# Reshaping an antibody Fv against a cupredoxin domain, one step at a time

The target is the cupredoxin domain-containing protein from Hoeflea.

Target sequence: MSSITRRQFGGVLAAGCAGLLLGAREGRAATTHQIEIKSFHFKPERLVIKAGDTVEWVNHDIAPHTATADDKSWDTKTLRKNKSGSITFADAGTQTYYCKFHRKMVGEIIIE

Starting design, an antibody Fv: VH: QVQLQQPGAELVQPGTSVRLSCKASGYTFASNTMHWVKQRPGQGLEWIGEILPAIGRVNYNEKFKTKATLTVDKSSSTAYMQLSSLTSEDSAVYYCTREGPGDIGSDYWGQGTLVTVSA VL: DIQMTQSPASLSASVGETVTITCRASGNSVYGVAWYQQKQGKSPQLLVYNKNNLADGVPSRFSGSESGTQYSLKINSLQPEDFGSYYCQHLGRRTDTFGSGTKLELK

Predicted complex (target, then binder):
């Protein structure tokens, strides 16, 4: 059998460990996390995620809300009742945020 | 069209309490934070505190935490502030004011209630 | 709590002059500063918010700016109706704070 496929990236010949080089990809299935906006509160208020994950806010209140970074670097924009908005977090760190309609509504995303 | 209606004046005795009202119209009362502001004659503005009518959540300036109590009646679209143990230092104009959307600050103000605490 | 140092406390100026009023916050501000005008015997009215956004009906001769923890209100070419008192307000995470005010008087 001479048909040897050379489609392995990285030229890794630990072929029994092909998942070894590709193991750098093992924990990378990006995850979407939900935060509910209900009763003028972000639930959960504090969320831990991994870099590359997405957070989706879903507004269950009649009142409009946003999730807006404290430094304004991201913003879901206005979420009316039953609307959602998503932000993907590429870099590790801590992101504090609030609702622009109700600036005492606060939340925190910890990206590891 | 947004209006915040306050009584013009209250004459009260030292040591008593008074409840000031602020009747809102022209917007969804429950959804906007209401602030209260004190202004003594010839002096500046002091932030007393705020209430979010939908859930009754309050935040107070520490200076006023034992002086003022903020409440609402959602069915009448009315915000209230009770001032307790009145002294001459409480003689002032008291404003209610609505927080506007989008980091805008206080976009509509009542005309103020002049509280006079007389001996 | 964040303190706001407003200056000057009073300012005399003529119609047509340009004036600047400043507020300095004692620490970092997340939500910024709003500016209000209060004419004698009247309620305060919102002028400028979120750096340099003008409230409805506010003439373009008003402008705001910020640098670090310092916030400024500039009034170009003063008009007779601009005389009165001006206040900054720090929009805080838990509490708000007004500056002490600036009384702008006709010279």
């Amino acid at each position: 059998m001479s048909s040897i496929t050379r489609r392995q990236f990285g030229g890794v010949l630990a072929a029994g460990c092909a998942g070894l080089l590709l193991g750098a990809r093992e924990g990378r299935a990006a995850t979407t996390h939900q935060i509910e906006i209900k009763s003028f509160h972000f639930k959960p208020e504090r969320l831990v995620i991994k870099a590359g994950d997405t957070v989706e806010w879903v507004n269950h209140d009649i009142a409009p809300h946003t999730a807006t970074a404290d430094d304004k670097s991201w913003d879901t924009k206005t979420l009316r009742k039953n609307k959602s908005g998503s932000i993907t977090f590429a870099d590790a760190g801590t992101q504090t945020y609030y609702c622009k309609f109700h600036r005492k509504m606060v939340g925190e995303i910890i990206i590891e | 069209q947004v209006q915040l209606q306050q009584p013009g004046a209250e004459l009260v005795q030292p040591g008593t309490s008074v409840r000031l009202s602020c009747k809102a119209s022209g917007y969804t009362f429950a959804s906007n934070t209401m602030h209260w502001v004190k202004q003594r004659p010839g002096q500046g503005l002091e932030w007393i505190g705020e209430i979010l009518p939908a859930i009754g959540r309050v935040n107070y300036n520490e200076k006023f935490k034992t002086k003022a109590t903020l409440t609402v009646d959602k069915s009448s679209s009315t915000a209230y502030m009770q001032l307790s143990s009145l002294t001459s230092e409480d003689s002032a104009v008291y404003y209610c004011t609505r927080e506007g959307p989008g980091d805008i600050g206080s976009d509509y103000w009542g005309q103020g209630t002049l509280v006079t605490v007389s001996a | 709590d964040i303190q706001m140092t407003q200056s000057p406390a009073s300012l005399s100026a003529s119609v047509g002059e340009t004036v600047t009023i400043t507020c300095r916050a004692s620490g970092n501000s997340v939500y910024g500063v709003a500016w209000y005008q209060q004419k004698q015997g009247k309620s305060p009215q919102l002028l400028v918010y979120n750096k340099n956004n003008l409230a409805d009906g506010v003439p373009s001769r008003f402008s705001g700016s910020e640098s670090g923890t310092q916030y400024s209100l500039k009034i170009n070419s003063l008009q007779p109706e601009d005389f009165g008192s001006y206040y900054c307000q720090h929009l805080g995470r838990r509490t708000d704070t007004f500056g002490s005010g600036t009384k702008l008087e006709l010279k």

Structures and outcomes alike were computed here; nothing was measured, so every statement about binding is a prediction.

## Step 1: L:Arg93→Val

The starting design was the first template. The edit was L:Arg93→Val, in CDR-L3. It is predicted to destabilize the complex, so the template stayed as it was. (H: and L: mark the binder's heavy and light chains, numbered straight along each sequence; residues without a prefix belong to the target.)

In the template, L:Arg93 formed a salt bridge with Asp70 and packed against Val106. L:Val93 made only slight contact with Lys104 and Val106. L:Asp96 gained a salt bridge with Lys104, but the prediction still went down. A likely reason is that valine has no charge to offer Asp70.

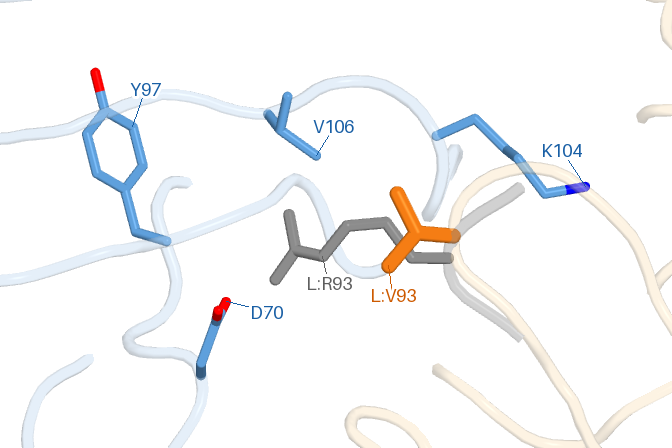
Close-up of L:Arg93→Val, with the old side chain in gray, the new one in orange and the target's Asp70, Tyr97, Lys104 and Val106 in blue. Each close-up shows one of several predicted models, with close polar atoms joined by dashes; a bond that most other predictions lack is treated as absent in the text.

## Step 2: H:Leu52→Ile with H:Arg57→Ile

Two edits in CDR-H2 were made together: H:Leu52→Ile and H:Arg57→Ile. The pair is disfavored by the calculation, and the template was kept.

H:Ile52 still packed against Phe40, as H:Leu52 had. The clearer change was at position 57, where the arginine side chain had hydrogen-bonded to the backbone of Phe40. H:Ile57 could not replace that bond and only grazed His41. Elsewhere, H:Asp103 lost a backbone-to-backbone hydrogen bond with Lys100, while L:Asp96 gained a salt bridge with Lys104. The lost polar contact may account for part of the result, but the two edits were never separated.

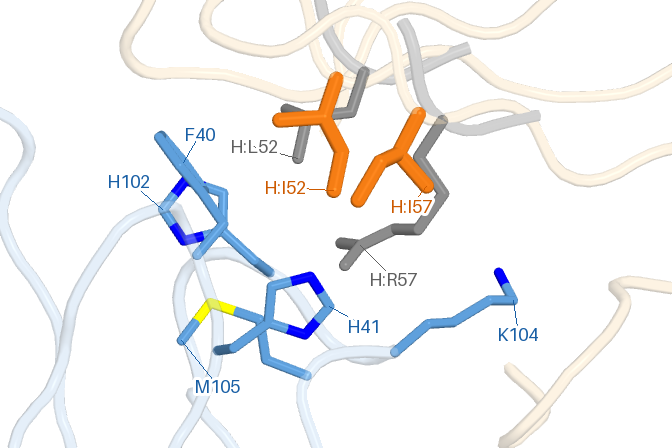
Close-up of H:Leu52→Ile and H:Arg57→Ile, with the target's Phe40, His41, His102, Lys104 and Met105.

## Step 3: H:Ile55→Arg

Also in CDR-H2, the next edit was H:Ile55→Arg. It is expected to hurt binding, and the template did not change.

H:Ile55 had packed against Phe40. H:Arg55 kept that contact and added more: packing on Ser39 and His41, a hydrogen bond to His41, and a side-chain hydrogen bond to the backbone of Ser39. L:Asp96 also picked up a salt bridge with Lys104. On contacts alone this looks like an improvement, so they do not explain the predicted loss. The step is a useful warning that a longer list of contacts need not mean a better predicted complex.

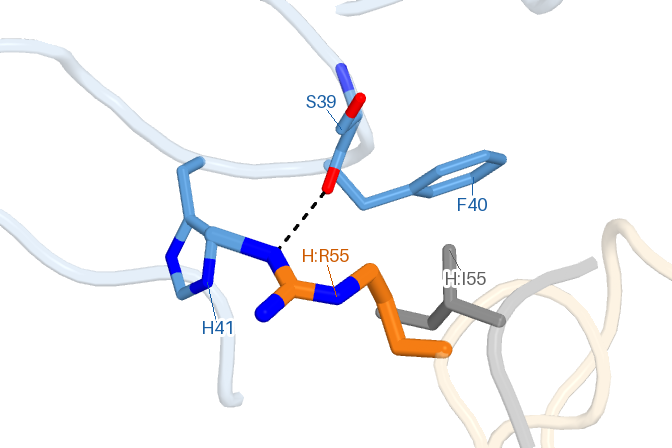
Close-up of H:Ile55→Arg, with the target's Ser39, Phe40 and His41.

## Step 4: L:Arg93→Met

This edit returned to CDR-L3 with L:Arg93→Met. The result was a predicted loss, and the template still carried L:Arg93.

Once more the salt bridge with Asp70 and the packing on Val106 disappeared; L:Met93 made only a slight contact with Lys104. H:Asp103 also lost its backbone-to-backbone hydrogen bond with Lys100. Methionine is longer than valine but equally uncharged, so the two results together suggest that the positive charge matters at this position, not just the length of the side chain.

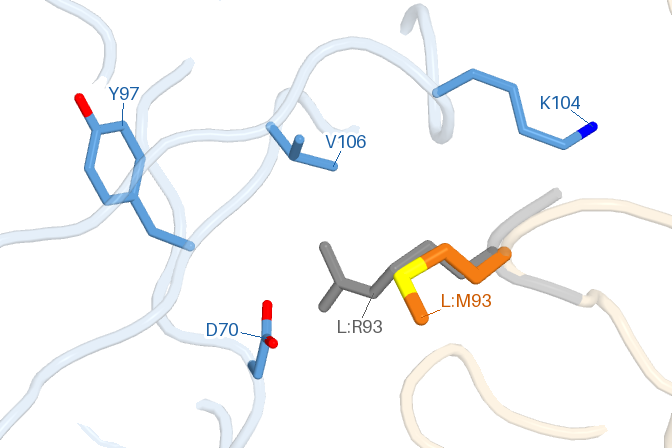
Close-up of L:Arg93→Met, with the target's Asp70, Tyr97, Lys104 and Val106.

## Step 5: H:Ser31→Phe

In CDR-H1, the edit was H:Ser31→Phe. It is predicted to stabilize the complex, and H:Phe31 was carried forward in a new template.

The backbone of H:Ser31 had hydrogen-bonded to His102, while its small side chain made no notable contact. H:Phe31 kept the backbone bond and also packed against Ile62 and Ala63. The probable reason is simple: a large, apolar side chain suits these two apolar target residues better than a small, polar one.

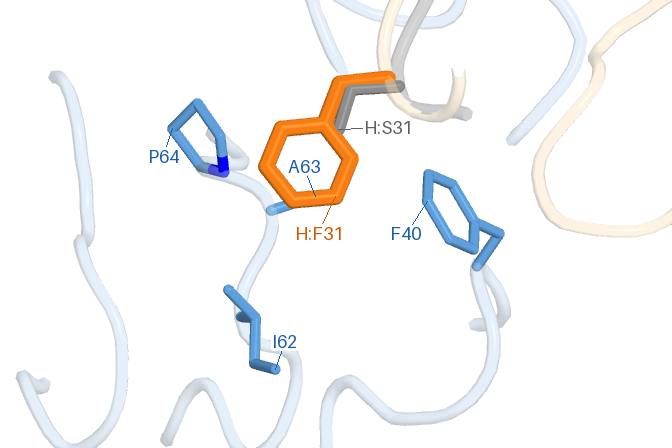
Close-up of H:Ser31→Phe, with the target's Phe40, Ile62, Ala63 and Pro64.

## Step 6: L:Val30→Thr

The edit was L:Val30→Thr, in CDR-L1. The calculation sees almost no difference, so L:Val30 stayed in the template.

Both residues packed against Asp70. The hydrogen bond from the backbone of L:Val30 to Lys72 was absent with threonine, yet the prediction hardly moved. Valine and threonine are similar in size, which may be why the exchange is tolerated.

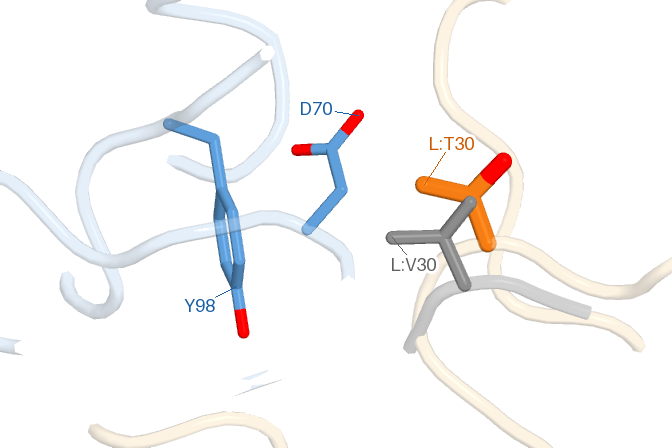
Close-up of L:Val30→Thr, with the target's Asp70 and Tyr98.

## Step 7: H:Gly102→Leu with L:Asn50→Gln

Two edits on different chains came together: H:Gly102→Leu in CDR-H3 and L:Asn50→Gln in CDR-L2. The pair is favored by the calculation, and both residues entered the template.

H:Gly102 had made only light contact with Lys100 and Phe101. H:Leu102 packed against both, and its backbone hydrogen-bonded with the backbone of Lys100. L:Asn50 had no steady contact with the target, and L:Gln50 reached Lys72 only lightly. Leucine's added apolar surface is a plausible source of the gain, but the edits were not tested apart, so neither can claim it.

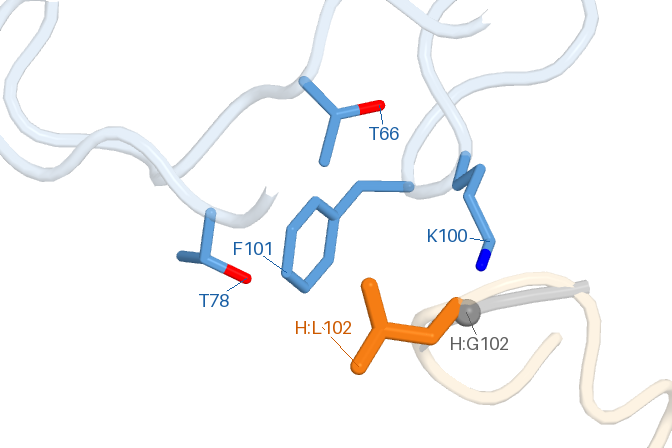
Close-up of H:Gly102→Leu, with the target's Thr66, Thr78, Lys100 and Phe101.

## Step 8: L:Tyr31→Arg

Back in CDR-L1, the edit was L:Tyr31→Arg. It brought a predicted gain, and L:Arg31 became part of the template.

L:Tyr31 had packed against Tyr98 and Arg103. L:Arg31 kept the packing on Tyr98, added packing and a salt bridge with Asp70, and hydrogen-bonded through its side chain to the backbone of Arg103. Around it, H:Phe31 now also packed against Phe40, L:Gln50 hydrogen-bonded to Lys72, and L:Arg93 packed against Thr96. L:Gly92 lost its backbone hydrogen bond to Arg103. The likeliest reason for the gain is the positive charge placed beside the negative Asp70.

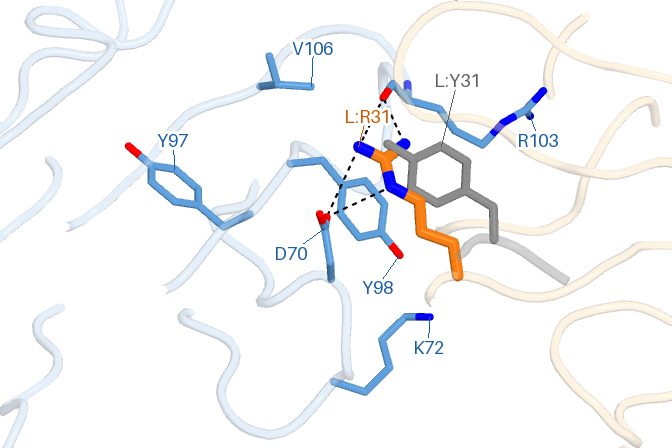
Close-up of L:Tyr31→Arg, with the target's Asp70, Lys72, Tyr97, Tyr98, Arg103 and Val106.

## Step 9: L:Gly92→Ala

The edit was L:Gly92→Ala, in CDR-L3. It is predicted to leave stability about where it was, and the template kept L:Gly92.

Glycine and alanine alike made only a slight contact with Lys104. Adding one small methyl group, with no new partner on the target, would be expected to change little.

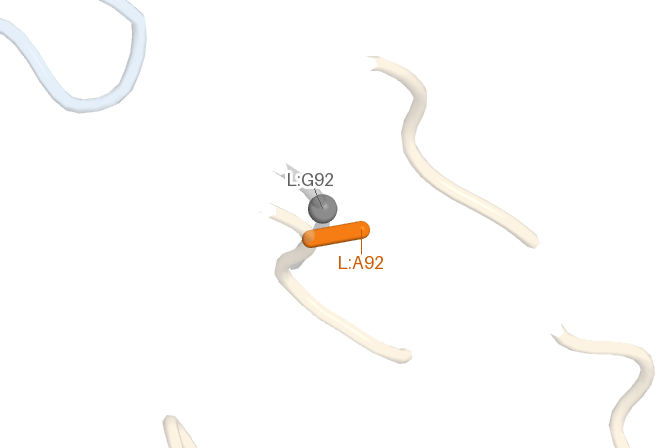
Close-up of L:Gly92→Ala, where no target residue lies close enough to be drawn.

## Step 10: H:Glu99→Trp

In CDR-H3, the edit was H:Glu99→Trp. The calculation disfavors it, and H:Glu99 remained in the template.

H:Glu99 packed against Arg103, formed a salt bridge with it, and hydrogen-bonded through its side chain to its backbone. H:Trp99 kept only the packing. Nearby residues partly compensated: H:Asp103 gained packing and a salt bridge with Arg103, and H:Asn59 packed against Lys104. The predicted loss probably reflects the missing negative charge, which an aromatic ring cannot supply.

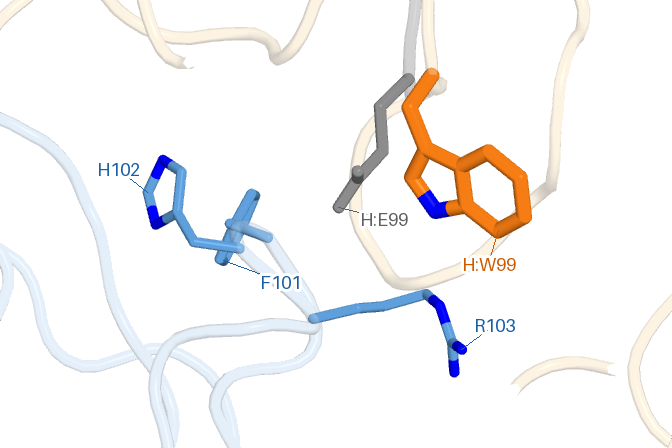
Close-up of H:Glu99→Trp, with the target's Phe101, His102 and Arg103.

## Step 11: H:Glu99→Ser with L:Arg31→Lys

Two edits were combined: H:Glu99→Ser in CDR-H3 and L:Arg31→Lys in CDR-L1. Together they are predicted to destabilize the complex, and neither was kept.

H:Ser99 made only a light contact with Arg103, in place of the salt bridge, packing and hydrogen bond of H:Glu99. L:Lys31 still packed against Tyr98, and its backbone hydrogen-bonded to Lys72, but the salt bridge with Asp70 and the side-chain bond to the backbone of Arg103 were gone. Losing charge pairs on both chains fits the result, though the share owed to each edit is unknown.

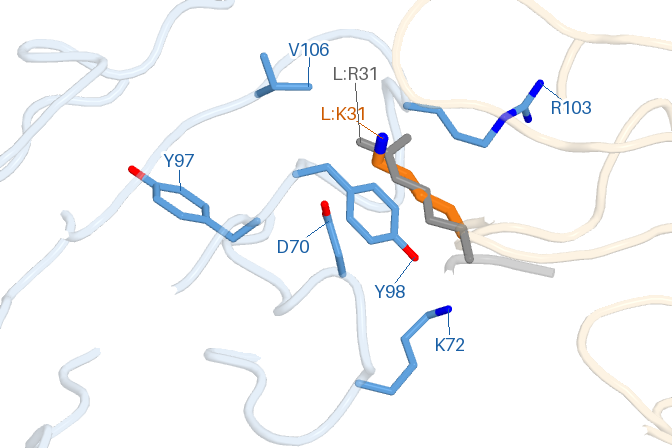
Close-up of L:Arg31→Lys, with the target's Asp70, Lys72, Tyr97, Tyr98, Arg103 and Val106.

## Step 12: H:Leu102→Tyr

The edit was H:Leu102→Tyr, in CDR-H3. No real change is predicted, so H:Leu102 stayed.

The contacts matched the outcome. Either residue packed against Lys100 and Phe101, and either kept the backbone-to-backbone hydrogen bond with Lys100. Both side chains are large enough to cover these neighbors, which may be what counts here.

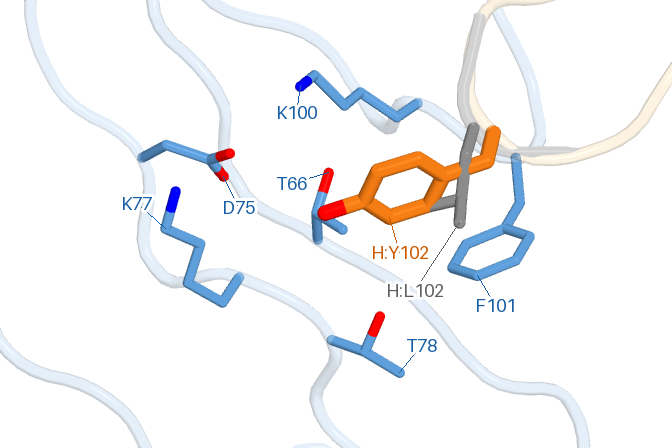
Close-up of H:Leu102→Tyr, with the target's Thr66, Asp75, Lys77, Thr78, Lys100 and Phe101.

## Step 13: H:Phe31→Tyr with L:Asp96→Tyr

One edit in CDR-H1, H:Phe31→Tyr, was paired with one in CDR-L3, L:Asp96→Tyr. The pair is expected to hurt binding, and the template was unchanged.

H:Tyr31 kept its packing on Phe40 and Ala63 and its backbone hydrogen bond to His102, but lost contact with Ile62. L:Asp96 had formed salt bridges with Arg103 and Lys104; L:Tyr96 only brushed them. A new salt bridge from H:Asp103 to Arg103 and a backbone hydrogen bond from L:Arg94 to Lys104 did not rescue the prediction. The lost negative charge is a reasonable suspect, but the pairing leaves the cause open.

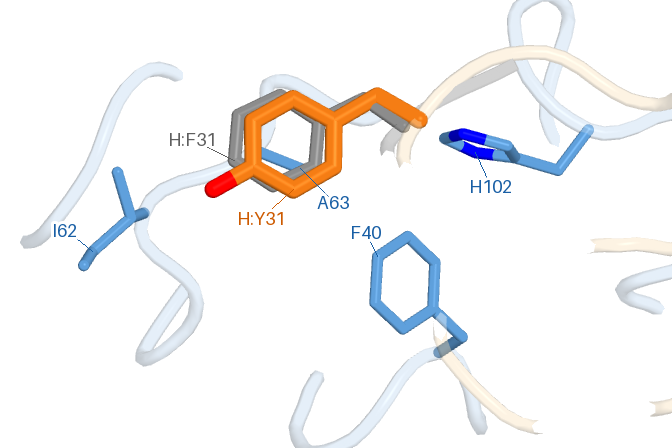
Close-up of H:Phe31→Tyr, with the target's Phe40, Ile62, Ala63 and His102.

## Step 14: H:Leu52→Phe

The edit was H:Leu52→Phe, in CDR-H2. A large loss is predicted, and the template held on to H:Leu52.

Leucine and phenylalanine both packed against Phe40 and His102, so the direct contacts do not account for so large a drop. The surroundings did shift: H:Phe31 lost its packing on Ile62, H:Glu99 lost its hydrogen bond to the backbone of Arg103, and L:Arg31 came close to the like-charged Arg103. L:Gly92 gained a backbone hydrogen bond to Arg103. Perhaps the bulkier ring disturbs its neighbors, but that is only an inference.

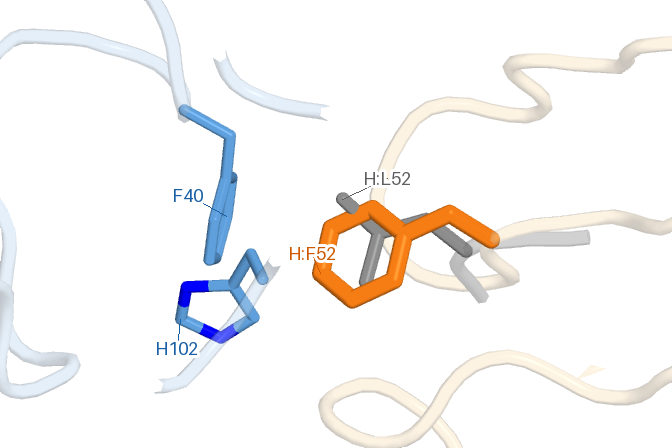
Close-up of H:Leu52→Phe, with the target's Phe40 and His102.

## Step 15: H:Phe31→Ser with L:Arg31→Tyr

Two edits were made together: H:Phe31→Ser in CDR-H1 and L:Arg31→Tyr in CDR-L1. They bring a predicted loss, and the template stood.

H:Ser31 kept the backbone hydrogen bond to His102 but none of the packing on Phe40, Ile62 and Ala63. L:Tyr31 packed against Tyr98 and Arg103 without a salt bridge to Asp70. H:Arg57 and H:Glu99 also lost their hydrogen bonds to the backbones of Phe40 and Arg103, while L:Val30 and L:Gly92 regained backbone hydrogen bonds. The result agrees with Steps 5 and 8, where the opposite edits, each made alone, were predicted gains.

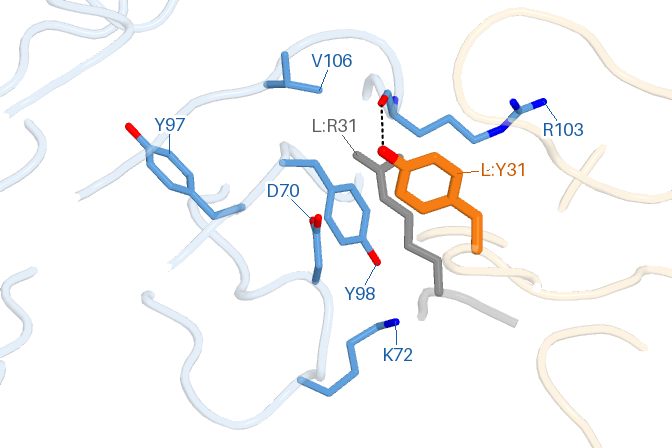
Close-up of L:Arg31→Tyr, with the target's Asp70, Lys72, Tyr97, Tyr98, Arg103 and Val106.

## The best design

The best design overall is the template that came out of Step 8. It differs from the start by H:Ser31→Phe, H:Gly102→Leu, L:Asn50→Gln and L:Tyr31→Arg, and its predicted advantage over the start is large.

Final design: VH: QVQLQQPGAELVQPGTSVRLSCKASGYTFAFNTMHWVKQRPGQGLEWIGEILPAIGRVNYNEKFKTKATLTVDKSSSTAYMQLSSLTSEDSAVYYCTREGPLDIGSDYWGQGTLVTVSA VL: DIQMTQSPASLSASVGETVTITCRASGNSVRGVAWYQQKQGKSPQLLVYQKNNLADGVPSRFSGSESGTQYSLKINSLQPEDFGSYYCQHLGRRTDTFGSGTKLELK

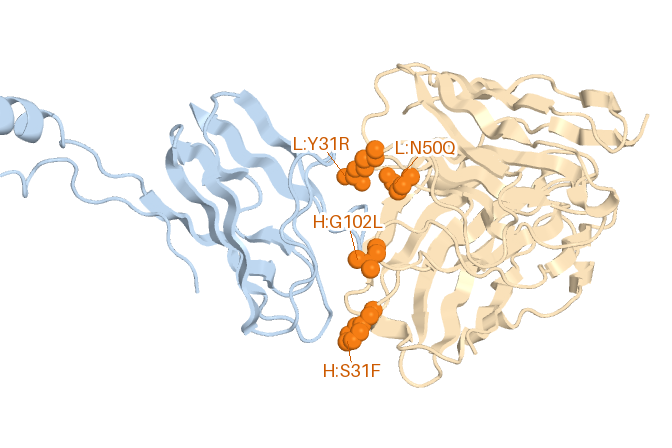
The whole final complex, with the target in pale blue, the binder in pale orange and the side chains that differ from the start as orange spheres.

## What this target wants from a binder

The predictions favor matching charge to charge. Asp70 calls for arginine from the light chain. At L:93, both uncharged replacements were predicted losses, and at L:31 arginine did better than tyrosine. Lysine at L:31 was tried only alongside another edit, so its own effect is unresolved.

Arg103 and Lys104 call for acids. H:Glu99 is the best supported: tryptophan alone was a predicted loss, and serine fared poorly in a pair. L:Asp96 bridges both basic residues, but its replacement was also tested only in a pair. H:Glu50, which bridges Lys104, and H:Asp103, which contacts Lys72 and Tyr98, were never varied.

The patch formed by Phe40, Ile62 and Ala63 favors apolar side chains. Phenylalanine at H:31 is preferred to serine, while tyrosine there remains unsettled. At H:52, leucine is the safe choice: phenylalanine was strongly disfavored, and isoleucine appeared only in a losing pair. Isoleucine at H:55 is favored over arginine, despite arginine's extra contacts. H:Arg57, which hydrogen-bonds to the backbone of Phe40, is probably worth keeping, though its replacement was never isolated.

Beside Lys100 and Phe101, H:102 accepts leucine or tyrosine equally well; the advantage over glycine was seen only together with L:Gln50. L:30 and L:92 tolerate small changes and offer little leverage. Above all, the predictions advise against giving up a charged partner of Asp70 or Arg103 for an uncharged side chain, and against adding bulk at H:52.